Shaping a nanobody against ribonuclease P protein component 2

A binder for this site on ribonuclease P protein component 2 from Methanococcus maripaludis has to cover nonpolar side chains while accommodating the charged groups that lie among them. The site combines strands of mixed polarity, a glutamate-rich loop and a helical stretch where basic and hydrophobic residues sit side by side. Here a nanobody is altered one residue at a time against this surface. All structures and binding effects described are computed predictions, not measurements.

The target sequence is: MLKTLPPTLREKKRYVALEIIFEEELFQKDVIAIVRNALMNYSGVLGCSRTNPWLIDYNHPYGILRISREEVNNLRSSLSLTNEHRKKPINIHIIGISNSVKHVREKFLHVPHEPYYKVIQKLKKKGPKK

The starting nanobody is: EVQLVESGGGLVQPGGSLRLSCAASGFTISSYAMSWVRQAPGKGLEWIGRIYTIGIIIYNPSLKSLVTISRDNSKNTLYLQMNSLRAEDTATYYCATVVLGRDGLFRRYWGQGTTVTVSS

Predicted structure:
């Protein structure tokens, strides 16, 4: 039952595309810790728990974060107030938010470019590379 | 298919300068962050810097005074300008990017590298 959401409940989650500007390479474990710390610093353990952040995919500098639908503004505030990691400047930029992974990926490709699948298809059509 | 091809390496005397190029195909360079990394013989990878889509450039602090990253979007090419080269700058230089792959995941792509040798 809980594995398949009915249409009226499928919008309980939001998927957030991130771009992280930092002077070092960050890995999945770094990023989820940074996000959880940002949430806890802004809204406490309860706010972090309500947000329920889950990092779907990360390959620096890009990632996709899943959160509870009601906590989008809490996430925005938490990340915008986070400007330091390991005593070095960090900027955690939200590229886009959607109710599905597919749409957030398409929105990520739409800053200022074509949908993901069209970009990939065009790249293929540049011909064989020798 | 995403491809990155580095060029411009070679033998340079100490104190000299080189500009490396990274020609990209299969994607638009202005749509993704682009990185330079290097690997000296027998050493691990050392990150040099990254240019983000909005034009912000972040450098490895230990190399910041020695290098300049730029791009030419009309040529779909990333550049690394290196000045005042020293023997310890001898390395293979790679460009890299992270792009959405066909599987919908962020995939890292690397070039084959170009070798810079700094020797008298």
């Amino acid at each position: 039952m809980l594995k398949t959401l009915p249409p009226t409940l499928r919008e309980k989650k939001r998927y957030v595309a991130l771009e992280i500007i930092f002077e070092e390479e960050l890995f999945q474990k770094d990023v989820i810790a940074i996000v959880r710390n940002a949430l806890m610093n802004y809204s406490g353990v309860l706010g972090c728990s309500r947000t329920n952040p889950w990092l779907i995919d990360y390959n620096h500098p890009y990632g996709i974060l899943r959160i509870s639908r009601e906590e989008v503004n809490n996430l925005r505030s938490s990340l915008s107030l986070t400007n330091e990691h390991r005593k070095k400047p960090i900027n955690i930029h939200i590229i886009g938010i959607s109710n599905s992974v597919k749409h957030v990926r398409e929105k990520f490709l739409h800053v200022p470019h074509e949908p993901y699948y069209k970009v990939i298809q065009k790249l293929k059509k540049k011909g064989p590379k020798k | 298919e995403v491809q990155l091809v580095e060029s411009g390496g070679g033998l340079v005397q100490p104190g000299g300068s080189l500009r490396l190029s990274c020609a990209a195909s299969g994607f638009t360079i202005s749509s993704y962050a682009m990185s330079w990394v290097r690997q000296a013989p027998g050493k691990g990878l050392e990150w040099i810097g990254r240019i983000y889509t909005i034009g912000i450039i972040i450098y490895n602090p230990s190399l910041k005074s020695l290098v300049t990253i730029s791009r030419d979007n009309s040529k779909n090419t990333l550049y690394l300008q290196m000045n005042s080269l020293r023997a310890e700058d001898t390395a293979t230089y790679y460009c890299a990017t992270v792009v959405l792959g066909r599987d919908g995941l962020f995939r890292r792509y690397w070039g084959q590298g170009t070798t810079v040798t700094v020797s008298s």

Residues are numbered sequentially along each chain, without an antibody numbering scheme. In the starting model, all three of the binder's complementarity-determining regions (CDRs) meet the target. CDR1 lies against target Pro61, Tyr62 and Leu109, CDR2 mainly follows the segment from Glu19 to Glu25, and CDR3 spans the region from Asp57 to Ile64 and reaches the helix at Arg105. This nanobody begins as the current lead, the design from which each variant is made and with which it is compared.

The first design has asparagine in place of Tyr52 in CDR2, and is a far poorer predicted binder. The tyrosine rests against target Glu19, Ile20, Ile21 and Pro61 and hydrogen bonds to the backbone of Ile20 and Phe22. The variant cannot be placed reliably. Asparagine can also form hydrogen bonds, but probably lacks the reach and surface to replace the ring.

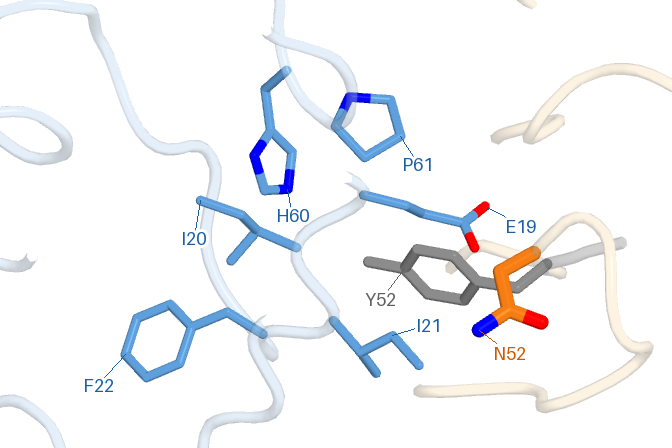
Asparagine (orange) in place of Tyr52 (gray), overlaid on the lead's pose, with target residues including Glu19, Ile21 and Pro61 in blue. Here and below, any dashes link polar atoms that lie close in one sampled model; the discussion ignores those that don't recur across predictions.

Asparagine in place of Phe106 in CDR3 is predicted to weaken binding greatly. The phenylalanine lies against target Tyr62, Gly63 and Ile64, while its backbone hydrogen bonds to Asp57 and Asn59. No dependable pose emerges for the variant, but a small amide is plausibly a poor cover for this largely nonpolar patch.

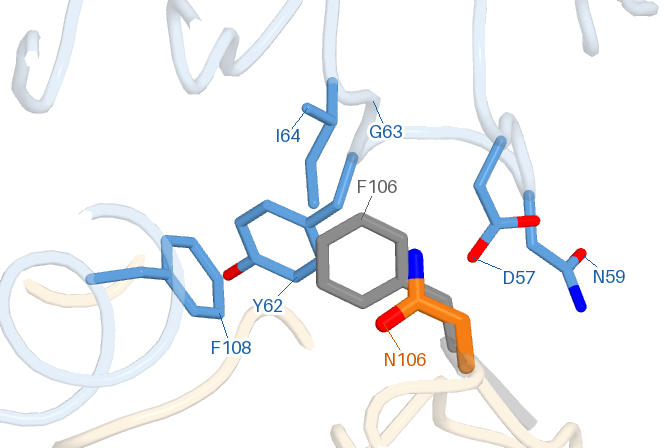
Asparagine in place of Phe106, overlaid on the lead's pose near target Tyr62, Gly63 and Ile64.

Isoleucine in place of Leu100, also in CDR3, is far inferior by the score. Leucine contacts Arg105 and Leu109 on the target helix, whereas the variant's placement is uncertain. Because the two residues are isomers, shape is a likelier cause than hydrophobicity: isoleucine branches closer to the backbone, which may disturb the loop or its fit.

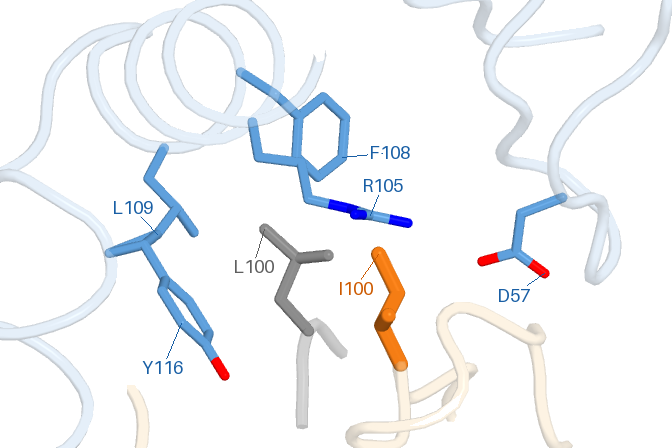
Isoleucine in place of Leu100, superimposed on the lead's pose beside target Arg105, Phe108 and Leu109.

With serine in place of Phe106, the design is a much poorer predicted binder. It has no trustworthy pose from which to read new contacts. Serine offers little to replace the ring's packing on target Tyr62 and Ile64, suggesting that a backbone able to hydrogen bond is not enough here.

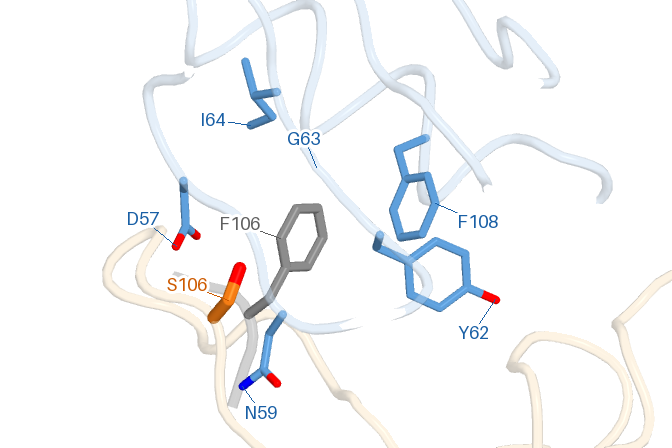
Serine in place of Phe106, overlaid on the lead's pose with target Asp57, Asn59, Tyr62 and Ile64.

Arginine in place of Ile56 in CDR2 is predicted to be harmful. The binder's isoleucine makes a simple hydrophobic contact with target Ile21, and the arginine design cannot be positioned with confidence. Although the target has glutamates nearby in sequence, the immediate partner is nonpolar and probably suits a charged group poorly.

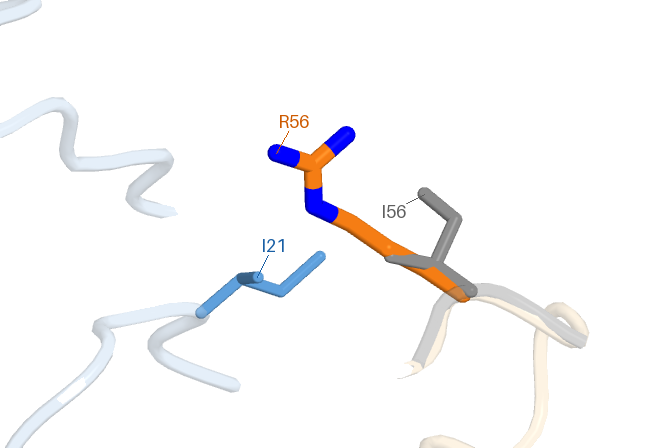
Arginine in place of Ile56, laid onto the lead's pose next to target Ile21.

Histidine in place of Phe106 gives a design that is greatly inferior by the score. The modelling yields no reliable counterpart to the phenylalanine's contacts with target Tyr62, Gly63 and Ile64. Histidine is aromatic but smaller and more polar, so a flat ring alone appears insufficient.

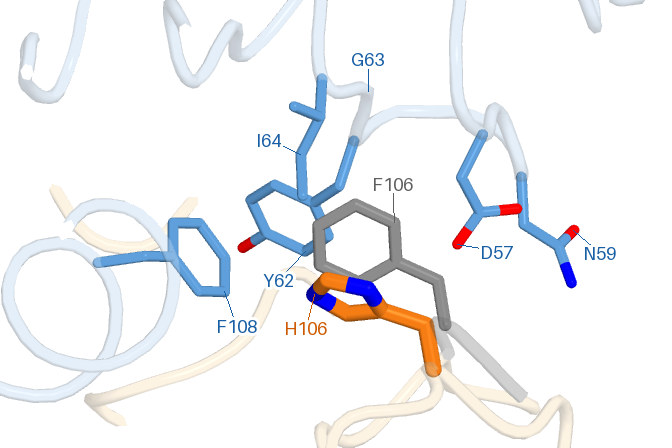
Histidine in place of Phe106, superimposed on the lead's pose by target Tyr62, Gly63 and Ile64.

Tryptophan in place of Arg102 in CDR3 is predicted to weaken binding. The arginine only grazes target Lys124. Tryptophan lies against target Val119 and Leu123 and makes a backbone hydrogen bond to Arg105, while binder Phe106 gains packing on target Asn59. These additions do not explain the decline, and they show that more contacts need not mean a better prediction.

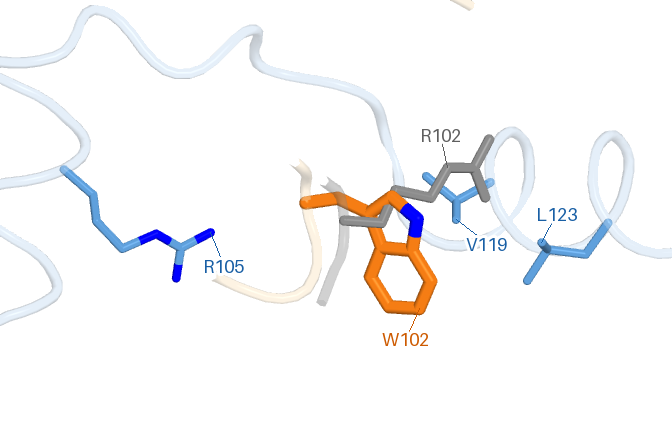
Tryptophan in place of Arg102 near target Arg105, Val119 and Leu123, with the earlier binder overlaid on the new pose.

Asparagine in place of the binder's Leu105, in CDR3, is predicted to be very harmful. The leucine rests against target Asp57, and the variant has no well-defined pose. A polar partner might seem appropriate for an aspartate, but leucine may supply a close fit or support the loop beside binder Phe106.

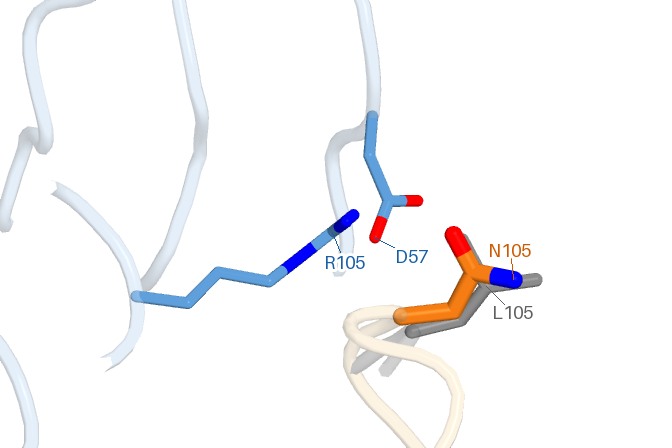
Asparagine in place of binder Leu105, overlaid on the lead's pose with target Asp57 and Arg105.

Serine in place of Tyr32 in CDR1 makes a poorer predicted binder. Tyrosine reaches target Leu109, whereas serine merely brushes Tyr62. The pose shifts, and binder Phe106 gains packing on target Asn59, which apparently does not make up for the lost contact with the helix.

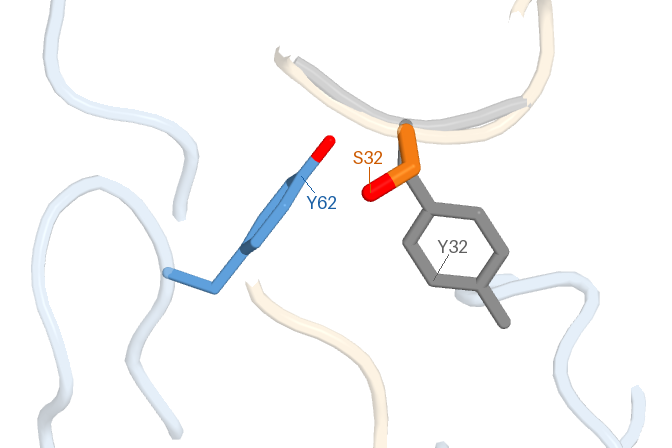
Serine in place of Tyr32 near target Tyr62, with the earlier binder laid onto the new pose.

Tryptophan in place of Leu100 is predicted to strengthen binding, and this design becomes the current lead. Where leucine meets target Arg105 and Leu109, tryptophan contacts Ala17 and Ile64 on the strands and Val104, Arg105 and Phe108 on the helix. The pose shifts, and binder Tyr32 also reaches target Phe108. The broad indole ring appears to fill a mostly hydrophobic space between helix and strands, which neither leucine nor isoleucine would be large enough to span.

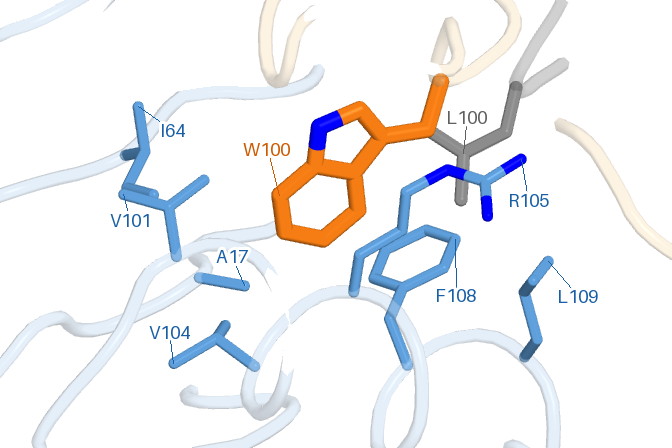
Tryptophan in place of Leu100 among target Ala17, Ile64, Val104, Arg105 and Phe108.

With Trp100 retained, phenylalanine in place of Gly104 in CDR3 is superior by the score. The glycine, whose backbone bonds to target Arg105 in the starting model, only skims target Leu2 and Val101 once Trp100 is present. Phenylalanine settles against Val101, Lys102 and Arg105 of the target helix, although binder Ala33 loses its packing on target Pro61. Lysine and arginine have hydrocarbon stems beneath their charges, and these probably join the valine in supporting the ring. The current lead now carries both Trp100 and Phe104.

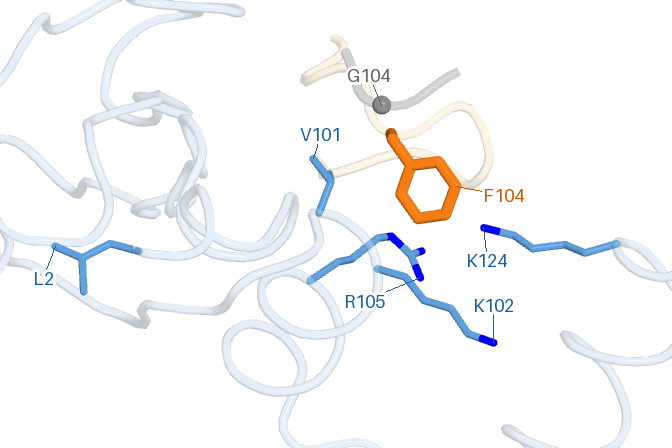
Phenylalanine in place of binder Gly104 beside target Val101, Lys102 and Arg105.

Glycine in place of Phe106 is predicted to weaken binding greatly relative to this lead. Glycine keeps the backbone hydrogen bond to target Asn59 but loses the one to Asp57, along with the packing on Asp57, Tyr62, Gly63 and Ile64. In the shifted pose, binder Arg50 loses its salt bridge to target Glu25 and its contact with Pro61. Binder Tyr32 trades target Phe108 for His110, and binder Thr53 gains a backbone bond to target Glu19. The ring thus seems to help position the whole nanobody.

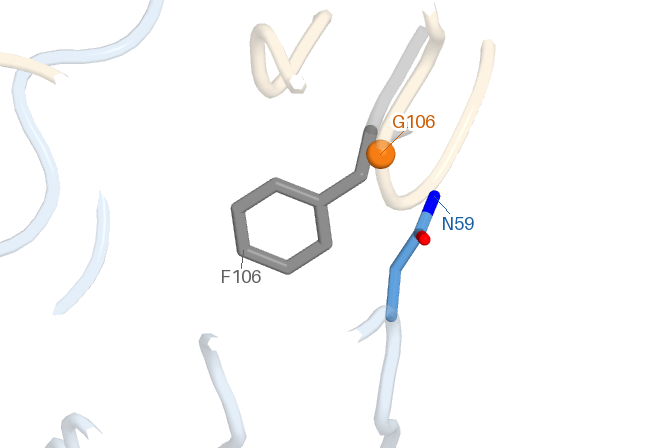
Glycine in place of Phe106 near target Asn59, with the earlier binder overlaid on the new pose.

Proline in place of Phe106 is a far poorer predicted binder, with no credible pose. Proline restricts the backbone and has no amide hydrogen to donate. It may therefore upset the hydrogen bonding to target Asp57 and Asn59 as well as removing the aromatic packing.

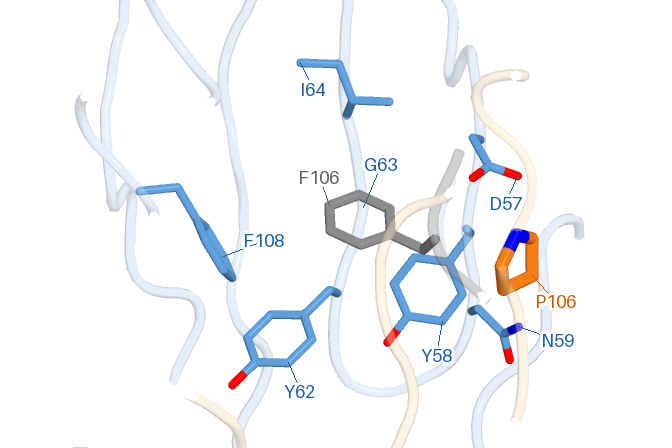
Proline in place of Phe106, laid onto the lead's pose with target Asp57, Asn59 and Tyr62.

Leucine in place of Phe106 is predicted to be strongly harmful. Its contacts cannot be assigned because the pose is uncertain. Leucine preserves hydrophobic character, so the result suggests that the patch around target Gly63 also calls for the size and flatness of a phenyl ring.

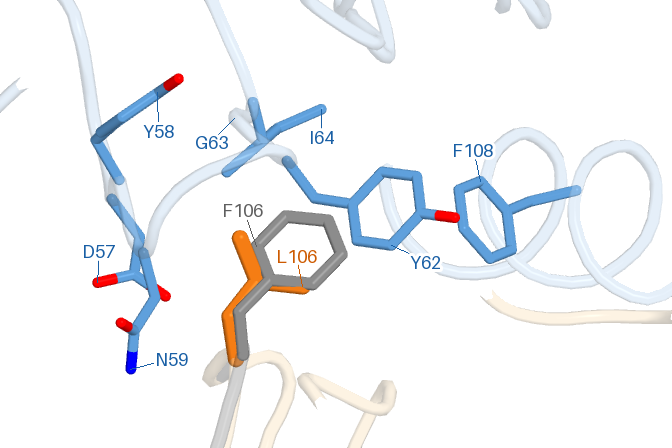
Leucine in place of Phe106, superimposed on the lead's pose near target Tyr62, Gly63 and Ile64.

The design with valine in place of Phe106 is far inferior by the score. Valine keeps no stable contact with the target, and the pose moves. Binder Tyr32 exchanges target Phe108 for His110, binder Thr53 bonds to target Glu19, and binder Arg50 parts from target Glu25 and Pro61. The resemblance to the glycine design supports an anchoring role for the ring.

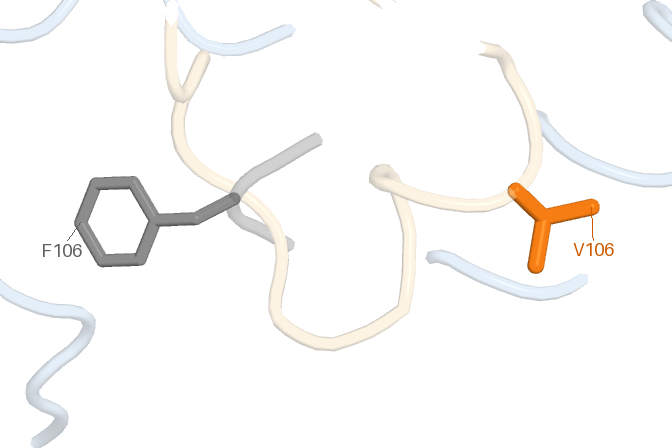
Valine in place of Phe106, with the earlier binder overlaid on the new pose and no target residue close enough to draw.

Phenylalanine in place of Tyr32 is predicted to weaken binding sharply. In the current lead, the tyrosine contacts target Tyr62, Phe108 and Leu109, but the variant cannot be placed reliably. Only the hydroxyl is removed, and it has no identified hydrogen bond to the target in the lead, so the contacts leave this loss unexplained. Taken with the earlier serine design, it hints that ring and hydroxyl both matter.

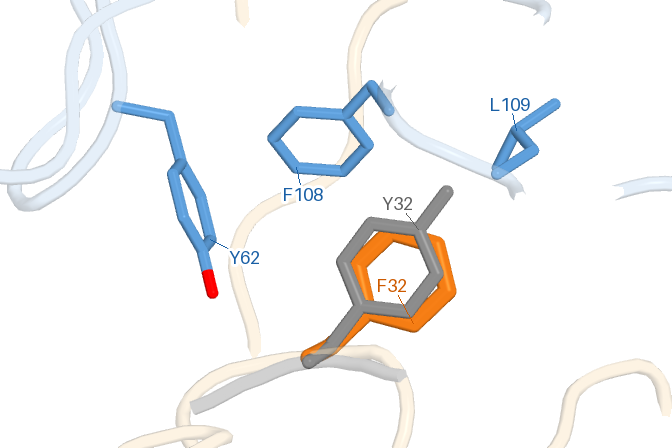
Phenylalanine in place of Tyr32, overlaid on the lead's pose with target Tyr62, Phe108 and Leu109.

Arginine in place of Trp100 gives a much poorer predicted binder. Arginine touches target Arg105 and Leu109, giving up the tryptophan's contacts with Ala17, Ile64, Val104 and Phe108. As the pose shifts, the backbone bonds from binder positions 100 and 101 to target Arg105 disappear, and binder Tyr32 and Arg50 lose target Phe108 and Pro61, respectively. New contacts made by binder Thr53, Ile54 and Phe106 do not compensate. A flexible, charged side chain seems unable to fill the nonpolar space that the indole occupies.

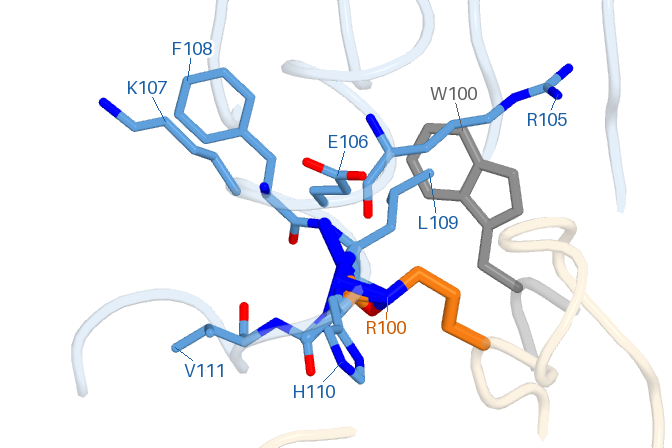
Arginine in place of Trp100 beside target Arg105, Phe108 and Leu109.

Leucine in place of Ala33 in CDR1 is predicted to be very harmful. The alanine's backbone hydrogen bonds to target Tyr62, and the variant has no dependable pose. With the main chain so close to the target, there is probably little room for a larger side chain.

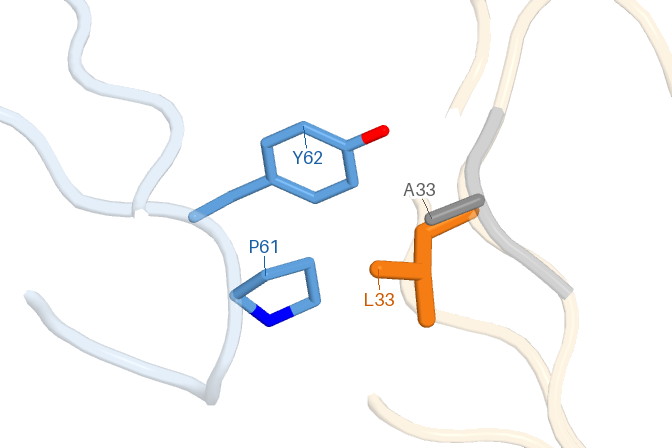
Leucine in place of Ala33, laid onto the lead's pose next to target Pro61 and Tyr62.

The best design overall has tryptophan in place of Leu100 and phenylalanine in place of Gly104. It is a far better predicted binder than the starting nanobody, and its interface is modelled with moderate confidence.

Its sequence is: EVQLVESGGGLVQPGGSLRLSCAASGFTISSYAMSWVRQAPGKGLEWIGRIYTIGIIIYNPSLKSLVTISRDNSKNTLYLQMNSLRAEDTATYYCATVVWGRDFLFRRYWGQGTTVTVSS

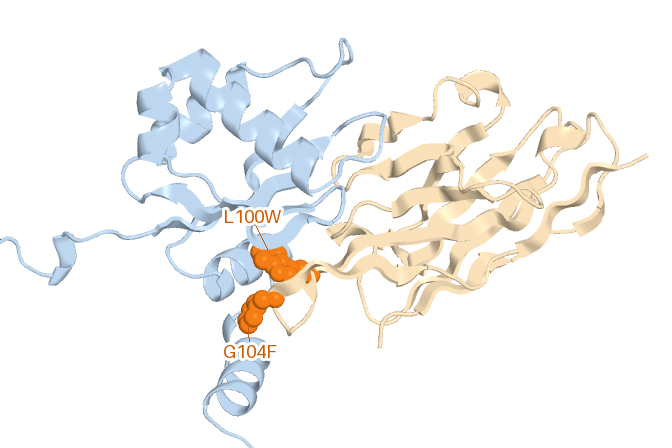
The whole final complex, with the target pale blue, the binder pale orange, and the binder's Trp100 and Phe104 side chains as orange spheres.

The predictions favor a binder that presents large aromatic side chains from CDR3. Phe106 covers the target strands around Tyr62, Gly63 and Ile64 while its backbone bonds to Asp57 and Asn59, and every replacement tried, including histidine and leucine, fares far worse. Binder position 100 favors tryptophan, which bridges the strands and the helix, and position 104 favors phenylalanine over glycine against the helix itself.

Around this core, the predictions favor keeping the binder's tyrosines at 32 and 52, a small residue at 33, and hydrophobic side chains at 56 and 105. Binder Arg50 and Arg108 form modelled salt bridges with target Glu25, although neither is tested by substitution. The changes to avoid are smaller, polar or charged replacements at the packing positions, bulk at position 33, and tryptophan at 102 despite its added contacts. Even conservative exchanges at 32 and 100 are predicted to be costly, so this surface appears to select for the exact shape and chemistry of a side chain as well as its hydrophobicity.